# Designing a Minibinder Against the Cysteine Protease Prp

The target is the ribosomal processing cysteine protease Prp from Cohnella.

Target sequence: MVTITIYRGRDDRIKRFSVTGHAMYDDPGKDIVCAGVSAITVGAVNAIEKLTGLVPEADMKSGWLSATAPQSEEAYRNDQVQLLLEGMIVGLESIVEQYRKHVKIKHALAKEGG

Starting binder sequence: SRFRRLAVEIFESFLETNDGEPKLEEAERLVRNALRAWFRAALERVRRRGGGSDDDIRLLREAYRILEEEFREVVEAALEEARRRRS

This is the structural model for those sequences.
Amino acid sequence: MVTITIYRGRDDRIKRFSVTGHAMYDDPGKDIVCAGVSAITVGAVNAIEKLTGLVPEADMKSGWLSATAPQSEEAYRNDQVQLLLEGMIVGLESIVEQYRKHVKIKHALAKEGG
Amino acid sequence: SRFRRLAVEIFESFLETNDGEPKLEEAERLVRNALRAWFRAALERVRRRGGGSDDDIRLLREAYRILEEEFREVVEAALEEARRRRS
């Protein structure tokens, strides 16, 4: 089961997301879901960087991927990041609808400051 | 970025099996449907903000183009790597 977790702050803005499950990293690559999810999440990170100039911080471990939404002092760039990330979630939802037995999206409150 | 390399590795694994081509075709269809859903939803959000600015619409069109190009490049890189390893 591939699990995508979207972490939002109390302001409802996306702070980060994670992808967990073995299909992302150690799967022999026969999992259609893993391929689709990786393409959409990689595309989102790349589009954010190319279009806003802000680089998402990323962390990769065995079977685990996390990316943090970048922030700017310029509010309009932060809005662009949110627009692209909200699109990413809808793209991922279309994958979930086709492969409900293999992938899910859940939402959680972000821990600010830890 | 390391994200791109991860995607290439996953797609490359499809191509290393005897029946990788049908699974690649299905993955391509899945991704393209997801990109269309992305674009439509993002465009709707821009319109809800009072008709949308031309800058936001331009951002979304460029994002869609980047996503499609990135996906094509991931698939092409995976194909090239698989061919290199077989020869």

Every structure and every outcome below was computed, not measured: the effect of each sequence change was inferred from how favorably a structure prediction model judged the interface.

## 1. Arg4 to Glu, Glu62 to Gly and Glu70 to Ile

Model output for Arg4 to Glu, Glu62 to Gly and Glu70 to Ile together: severely impaired binding to the target. In the starting design, the binder's Arg4, on helix 1, only grazed the target's Val42, and Glu70, on helix 3, only grazed Asn46. Glu62, also on helix 3, lay against Leu51. After the replacements, Glu4 formed a salt bridge with the target's Lys50 and Ile70 rested on Asn46, but Gly62 kept just a trace of its contact with Leu51. Elsewhere, the binder's Lys23 lost Ile32 and its Arg45 lost contact with Glu86.

Glu4 and Lys50 carry opposite charges, so that new pair does not explain the drop. Glycine tends to loosen helices, which may have contributed, but the three changes cannot be separated. The starting design remained the current lead.

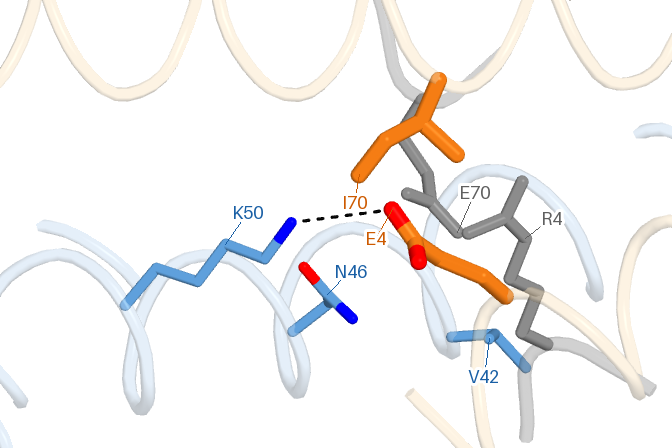
Arg4 to Glu and Glu70 to Ile near the target's Val42, Asn46 and Lys50, with old side chains in gray, new ones in orange and target residues in blue. In every panel, a dashed line is a polar contact in that particular model; the text goes by what most predictions agree on, which may be fewer bonds.

## 2. Leu6 to Phe, Leu30 to Tyr and Arg49 to Ala

With Leu6 to Phe, Leu30 to Tyr and Arg49 to Ala introduced, what we saw was much looser predicted binding. Beforehand, Leu6 on helix 1 sat against the target's Met60. Leu30 on helix 2 covered Ile95, Gln98 and Tyr99, a mostly hydrophobic patch that suits leucine. Arg49, further along helix 2, had no lasting contact with the target.

The model could not settle on a dependable placement for this candidate, so there are no new contacts to interpret, and nothing shows which replacement did the damage. None was carried forward.

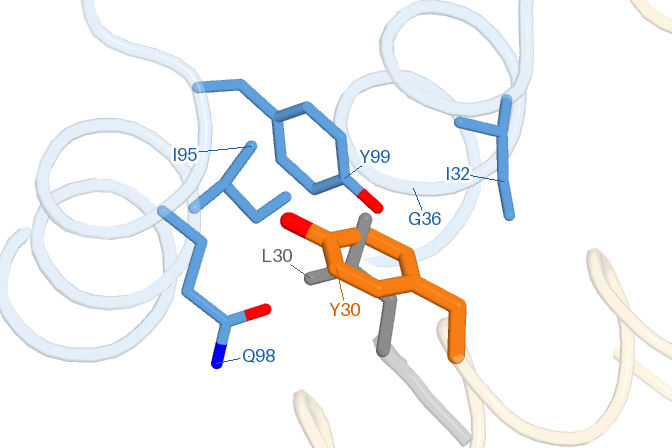
Leu30 to Tyr, shown with the target's Ile32, Gly36, Ile95, Gln98 and Tyr99.

## 3. Leu30 to Trp, Trp38 to Phe and Arg45 to Gln

We assessed Leu30 to Trp, Trp38 to Phe and Arg45 to Gln, all on helix 2; the candidate was predicted to underperform the current lead by a wide margin. Trp30 still touched the target's Tyr99, reached Ile32 and formed a hydrogen bond with Gln98, but it gave up Ile95. Trp38 had covered Leu84, Gly87 and Met88, while Phe38 made only slight contact with Gly91. Arg45 had lain against Leu83 and paired with Glu86 in a salt bridge; Gln45 held neither.

There were knock-on changes too. The binder's Arg2 gained a hydrogen bond to the backbone of Ala58, while Lys23 lost Ile32, Glu26 lost its hydrogen bond to Tyr99 and Val31 lost Ala39. Glutamine has no charge to offer Glu86, which probably hurt, though the three replacements came as a set. The starting design stayed in front.

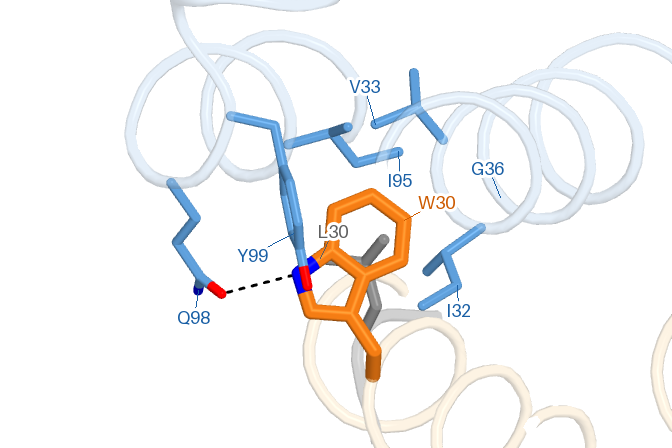
Leu30 to Trp, shown with the target's Ile32, Val33, Gly36, Ile95, Gln98 and Tyr99.

## 4. Phe3 to Ile and Ala42 to Leu

Model output for Phe3 to Ile with Ala42 to Leu: impaired binding to the target. Phe3, in the loop before helix 1, had filled a hydrophobic pocket lined by the target's Val42, Val45, Ala58 and Met60. Ile3 kept Val42 and Met60 but lost the other two. On helix 2, Ala42 had merely brushed Leu83, whereas Leu42 settled against Leu83, Glu86 and Gly87.

The binder's Arg4 also ended up near Lys50, a pairing of like charges, and Lys23 lost Ile32. The likeliest reading is that the smaller side chain at position 3 cost more than the larger one at position 42 returned, but the pair was not split here. Both were dropped.

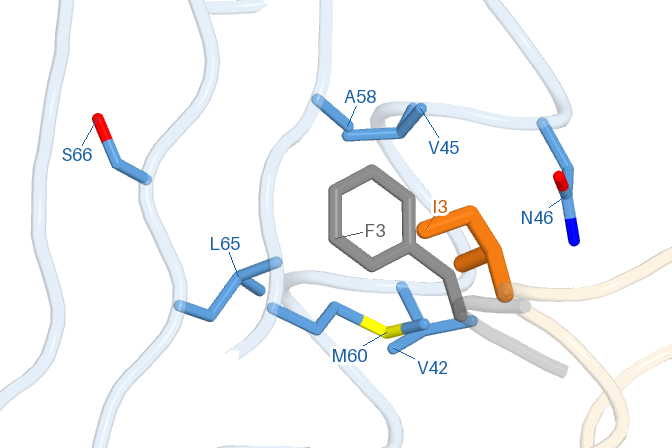
Phe3 to Ile, shown with the target's Val42, Val45, Asn46, Ala58, Met60, Leu65 and Ser66.

## 5. Val31 to Ala

When Val31 to Ala was introduced, what we saw was much looser predicted binding. Val31 sits on helix 2, where it had rested against the target's Ala39. Alanine is also hydrophobic, but it is smaller and may have left this spot underfilled.

That is an inference from size alone, because the model gave no trustworthy placement from which to read new contacts. This was the only change, however, so the predicted loss belongs to it. Valine stayed.

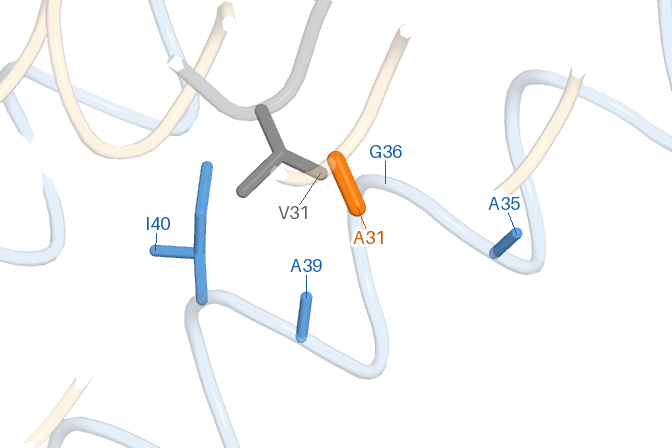
Val31 to Ala, shown with the target's Ala35, Gly36, Ala39 and Ile40.

## 6. Leu6 to Tyr

We assessed Leu6 to Tyr; the candidate was predicted to outperform the current lead. Leu6, on helix 1, had touched only the target's Met60. Tyr6 kept that contact, added His22, Val42 and Leu65, and formed a hydrogen bond with His22.

Tyrosine combines a broad aromatic ring with a polar hydroxyl, which plausibly suits a site offering both hydrophobic neighbors and a histidine. Elsewhere, the binder's Asn18 gained a hydrogen bond to Asp31, while Lys23 lost Ile32. Tyr6 was carried forward in the new lead.

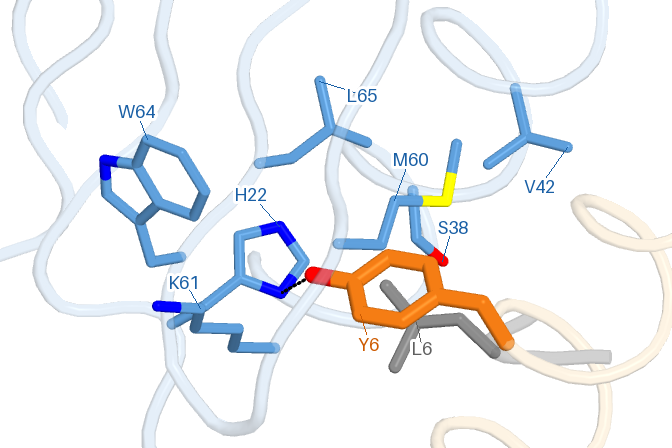
Leu6 to Tyr, shown with the target's His22, Ser38, Val42, Met60, Lys61, Trp64 and Leu65.

## 7. Lys23 to Leu and Val31 to Ala

Model output for Lys23 to Leu with Val31 to Ala: severely impaired binding to the target. Both positions are on helix 2. Lys23 had been only lightly in touch with the target's Ile32, and Leu23 moved onto Pro28 instead. Val31 had rested on Ala39, while Ala31 made faint contact with Gly36, Ala39 and Ile40.

Some contacts appeared: the binder's Arg2 met Met60, Trp38 hydrogen-bonded to the backbone of Gly87, and Glu70 hydrogen-bonded to Asn46. Against that, Arg45 lost Leu83 and Glu70 lost its salt bridge with Lys50. The smaller side chain at position 31 had already cost a great deal by itself, which fits this result; the share due to Leu23 is unknown. The lead kept Lys23 and Val31.

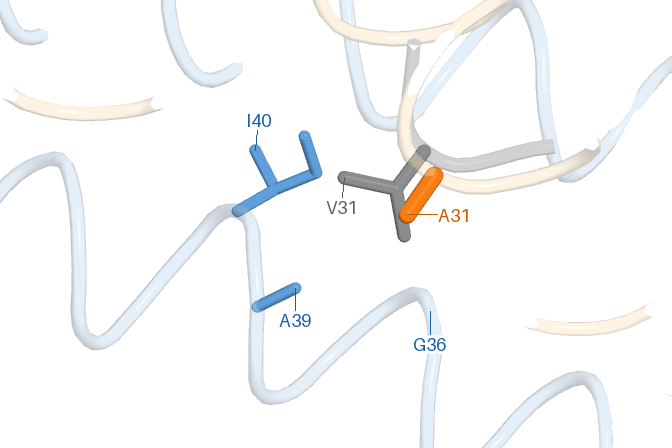
Val31 to Ala, shown with the target's Gly36, Ala39 and Ile40.

## 8. Phe14 to Val and Val31 to Ala

With Phe14 to Val and Val31 to Ala introduced, what we saw was looser predicted binding. Phe14, on helix 1, had covered the target's Asp31 and Ile32; the shorter Val14 kept only Asp31. Val31 gave up Ala39, and Ala31 was left with a marginal contact to Gly36.

The binder's Arg2 gained Met60, Asp56 gained Leu83 and Glu70 gained a hydrogen bond to Asn46, while Tyr6 lost its packing against His22 and Asn18 lost its hydrogen bond to Asp31. The underfilled position 31 is again a reasonable suspect, but Val14 cannot be judged from this pairing. Neither replacement was kept.

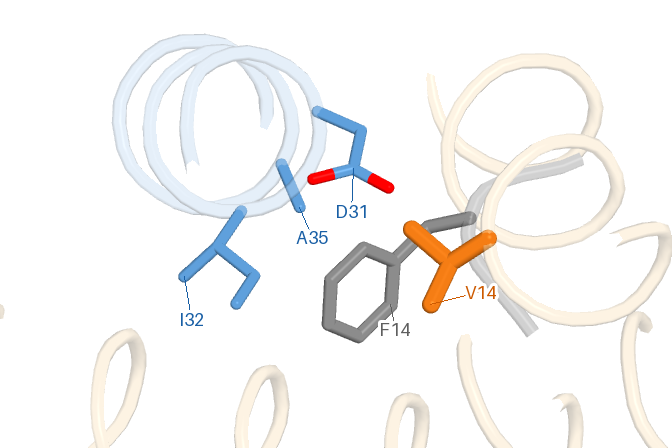
Phe14 to Val, shown with the target's Asp31, Ile32 and Ala35.

## 9. Leu59 to Gln

We assessed Leu59 to Gln; the candidate was predicted to underperform the current lead. Leu59, on helix 3, had lain against the target's Leu51 and Gln80. Gln59 formed a hydrogen bond with Gln80 but no longer covered Leu51.

The binder's Ala63 took up contact with Leu51, and Glu70 with Asn46. Trading a hydrophobic side chain for a polar one beside Leu51 probably cost more than the new hydrogen bond gave back. Leu59 was retained.

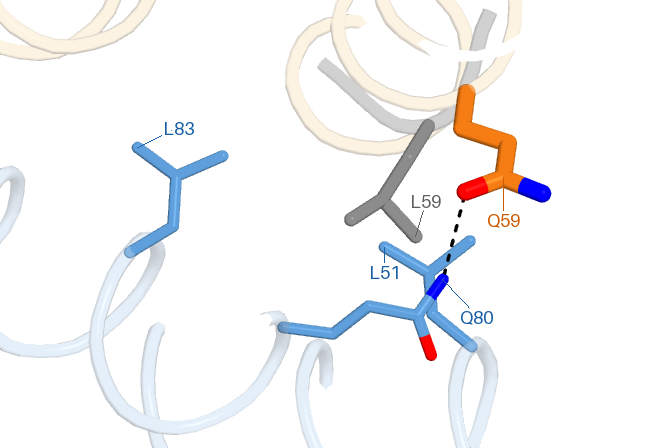
Leu59 to Gln, shown with the target's Leu51, Gln80 and Leu83.

## 10. Leu67 to Gln

Model output for Leu67 to Gln: essentially unaltered binding to the target. On helix 3, Leu67 had rested on the target's Gly43 and Ala47, and Gln67 did the same.

Around it, the binder's Lys23 gained contact with Ile32 and a salt bridge with Asp31, while Tyr6 lost Val42, Asn18 lost its hydrogen bond to Asp31 and Trp38 lost Met88. Glutamine is close to leucine in size, which may be why the site accepted it. With no clear gain, the lead kept Leu67.

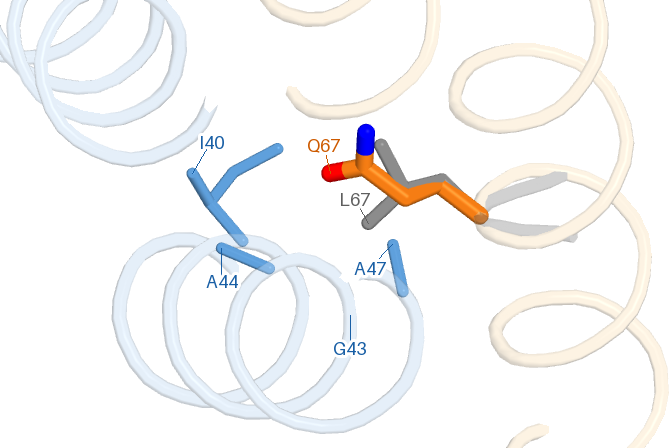
Leu67 to Gln, shown with the target's Ile40, Gly43, Ala44 and Ala47.

## 11. Ser13 to Asp, Phe14 to Val and Leu67 to Gln

With Ser13 to Asp, Phe14 to Val and Leu67 to Gln introduced, what we saw was tighter predicted binding. On helix 1, Ser13 had touched the target's Met24 and Tyr25, and Asp13 kept only Met24. Val14 kept Asp31 but not Ile32. Gln67 held Gly43 and Ala47 and added a hydrogen bond to the backbone of Ala44.

The binder's Ser1 also reached Asn46, Tyr6 reached Ser38 and Lys23 reached Asp31. In exchange, Asn18 lost its hydrogen bond to Asp31, and Trp38 lost Leu84 and Met88. Gln67 alone had changed little, so the gain probably needed at least one of the helix 1 replacements, but the contacts do not show which. All three joined Tyr6 in the new lead.

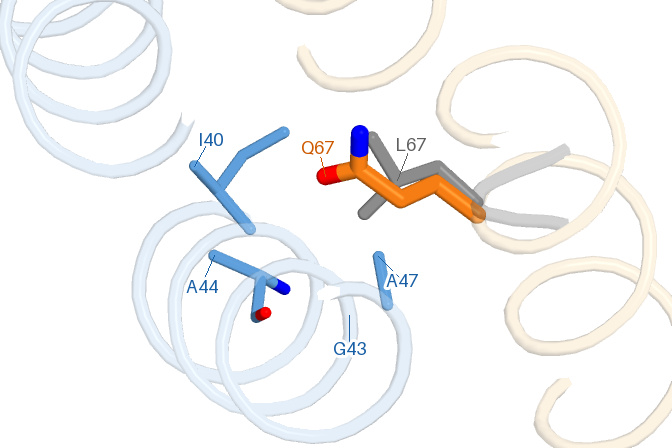
Leu67 to Gln, shown with the target's Ile40, Gly43, Ala44 and Ala47.

## 12. Ala34 to Thr

We assessed Ala34 to Thr; the candidate was predicted to underperform the current lead. Ala34, on helix 2, sat against the target's Ile40, Gly91 and Ile95, and Thr34 touched the same three residues.

The visible losses were nearby: the binder's Leu30 let go of Gln98, and Ala41 of Val90. Threonine is larger and more polar than alanine, so it may have been a poorer match for this close, hydrophobic spot. Ala34 stayed.

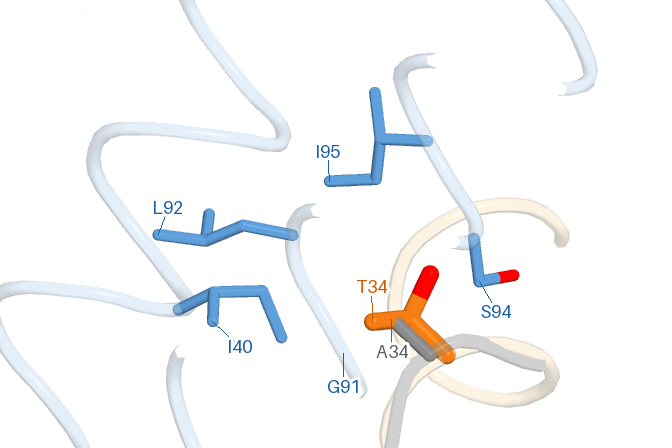
Ala34 to Thr, shown with the target's Ile40, Gly91, Leu92, Ser94 and Ile95.

## 13. Phe3 to His and Ala7 to Pro

Model output for Phe3 to His with Ala7 to Pro: severely impaired binding to the target. Phe3 had been in contact with the target's Val42, Ala58 and Met60; His3 held no lasting contact at all. On helix 1, Ala7 had skimmed Ser38 and Val42, and Pro7 pressed against Ser38.

The binder's Ser1 lost Asn46, Arg2 lost its hydrogen bond to the backbone of Pro56, and Tyr6 lost the one to His22. A more polar ring in a hydrophobic pocket and a helix-disrupting proline are both plausible causes, and this candidate cannot separate them. Phe3 and Ala7 remained.

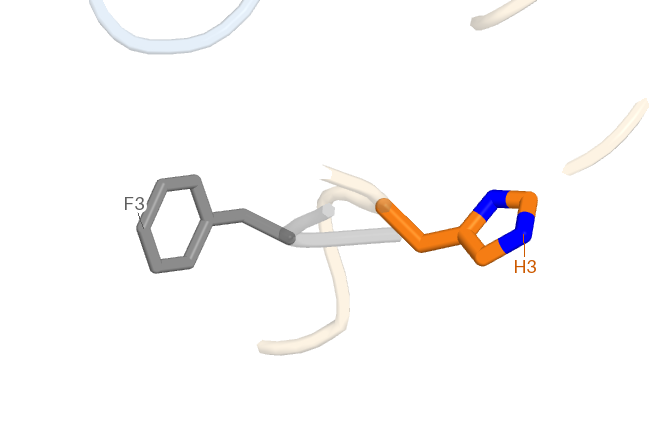
Phe3 to His, with the old binder laid onto the new pose and no target residue close enough to be drawn.

## 14. Thr17 to Ser and Ala42 to Leu

With Thr17 to Ser and Ala42 to Leu introduced, what we saw was tighter predicted binding. Position 17, in the loop after helix 1, made only slight contact with the target's Asp31 before and after. Position 42 changed far more: Ala42 had scarcely met Leu83, while Leu42 covered Leu83, Glu86, Gly87 and Val90.

The binder's Trp38 also gained Val90, though Ala41 lost it and Gln67 lost its hydrogen bond to the backbone of Ala44. The larger hydrophobic side chain at position 42 is the likelier source of the gain, but it was not tested alone. Ser17 and Leu42 both entered the new lead.

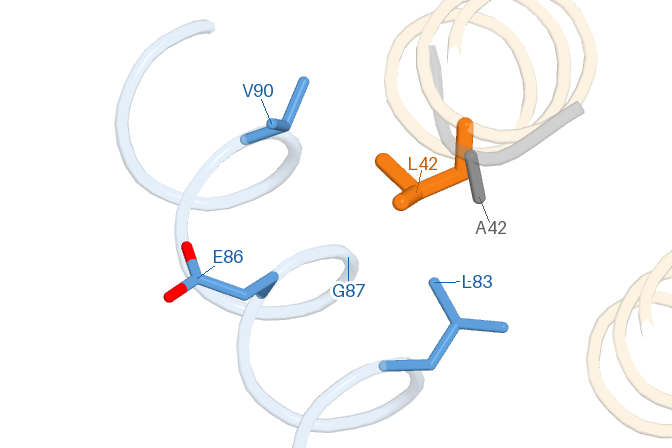
Ala42 to Leu, shown with the target's Leu83, Glu86, Gly87 and Val90.

## 15. Phe3 to Leu

We assessed Phe3 to Leu; the candidate was predicted to perform about like the current lead. Leu3 stayed on the same four target residues as Phe3: Val42, Val45, Ala58 and Met60.

The binder's Arg2 gained Met60 but lost its salt bridge with Glu49 and its hydrogen bond to the backbone of Pro56. Ala34 gained Ile95, and Ser1 lost Asn46. Leucine is hydrophobic and evidently large enough to keep the pocket's contacts, which may explain the even result. Phe3 was kept.

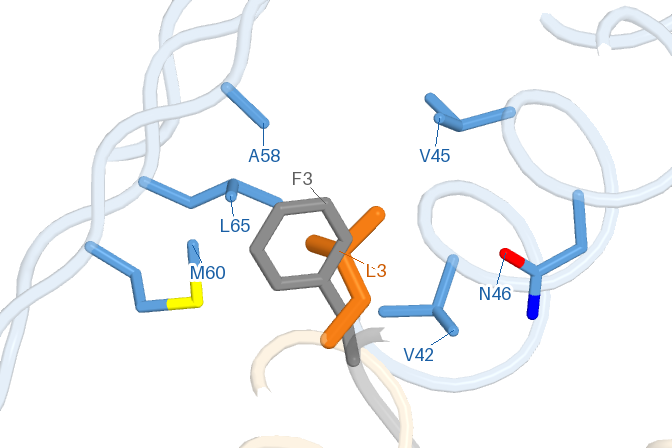
Phe3 to Leu, shown with the target's Val42, Val45, Asn46, Ala58, Met60 and Leu65.

## 16. Arg2 to Ser

Model output for Arg2 to Ser: essentially unaltered binding to the target. Arg2, in the loop before helix 1, had formed a salt bridge with the target's Glu49 and a hydrogen bond to the backbone of Pro56. The short, uncharged Ser2 made no lasting contact.

The only gain was a hydrogen bond from the binder's Glu70 to Asn46. The salt bridge therefore seems to have counted for little in the prediction. Arg2 stayed in the lead.

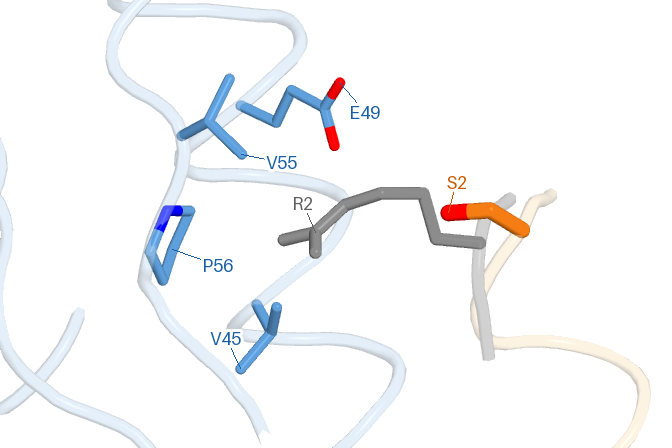
Arg2 to Ser, shown with the target's Val45, Glu49, Val55 and Pro56.

## The best design

The best design overall was the one that introduced Ser17 and Leu42. It also carried Tyr6, Asp13, Val14 and Gln67, and it was predicted to bind far better than the starting design.

Final binder sequence: SRFRRYAVEIFEDVLESNDGEPKLEEAERLVRNALRAWFRALLERVRRRGGGSDDDIRLLREAYRIQEEEFREVVEAALEEARRRRS

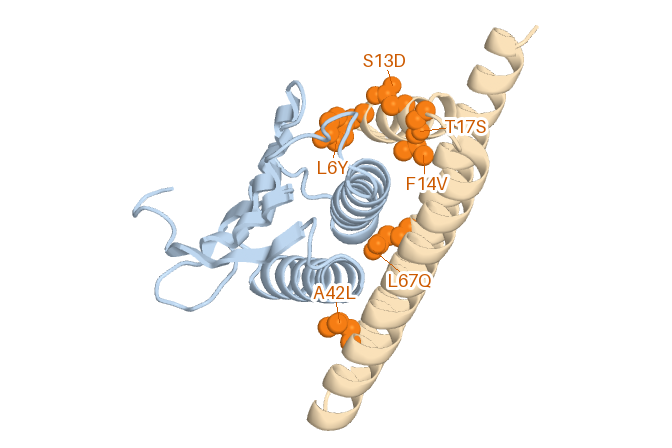
The whole final complex, with the target in pale blue, the binder in pale orange and the side chains that differ from the start as orange spheres.

## What this target wants from a binder

The predictions favor a largely hydrophobic interface. Position 3 wants a side chain that fills the pocket formed by the target's Val42, Val45, Ala58 and Met60. Phenylalanine and leucine did so about equally well, while isoleucine and histidine appeared only in weaker candidates that carried other changes too. At position 6, tyrosine is favored over leucine.

On helix 2, position 31 wants valine, since alanine alone brought a large predicted loss. Position 34 favors small alanine over threonine. Leucine at position 42 looks valuable against Leu83 and Val90, but it won only alongside Ser17 and lost alongside Ile3. On helix 3, position 59 favors leucine over glutamine beside Leu51.

Polar and charged groups seem to matter more selectively. Lys23 is well placed to pair with the target's Asp31, though its value was never isolated. Arg2 appears replaceable despite its salt bridge, and position 67 accepts leucine or glutamine.

The predictions advise against shrinking Val31, enlarging Ala34 to threonine or putting glutamine at position 59. Proline within helix 1 and glycine within helix 3 also look risky, though each was tried only in combination.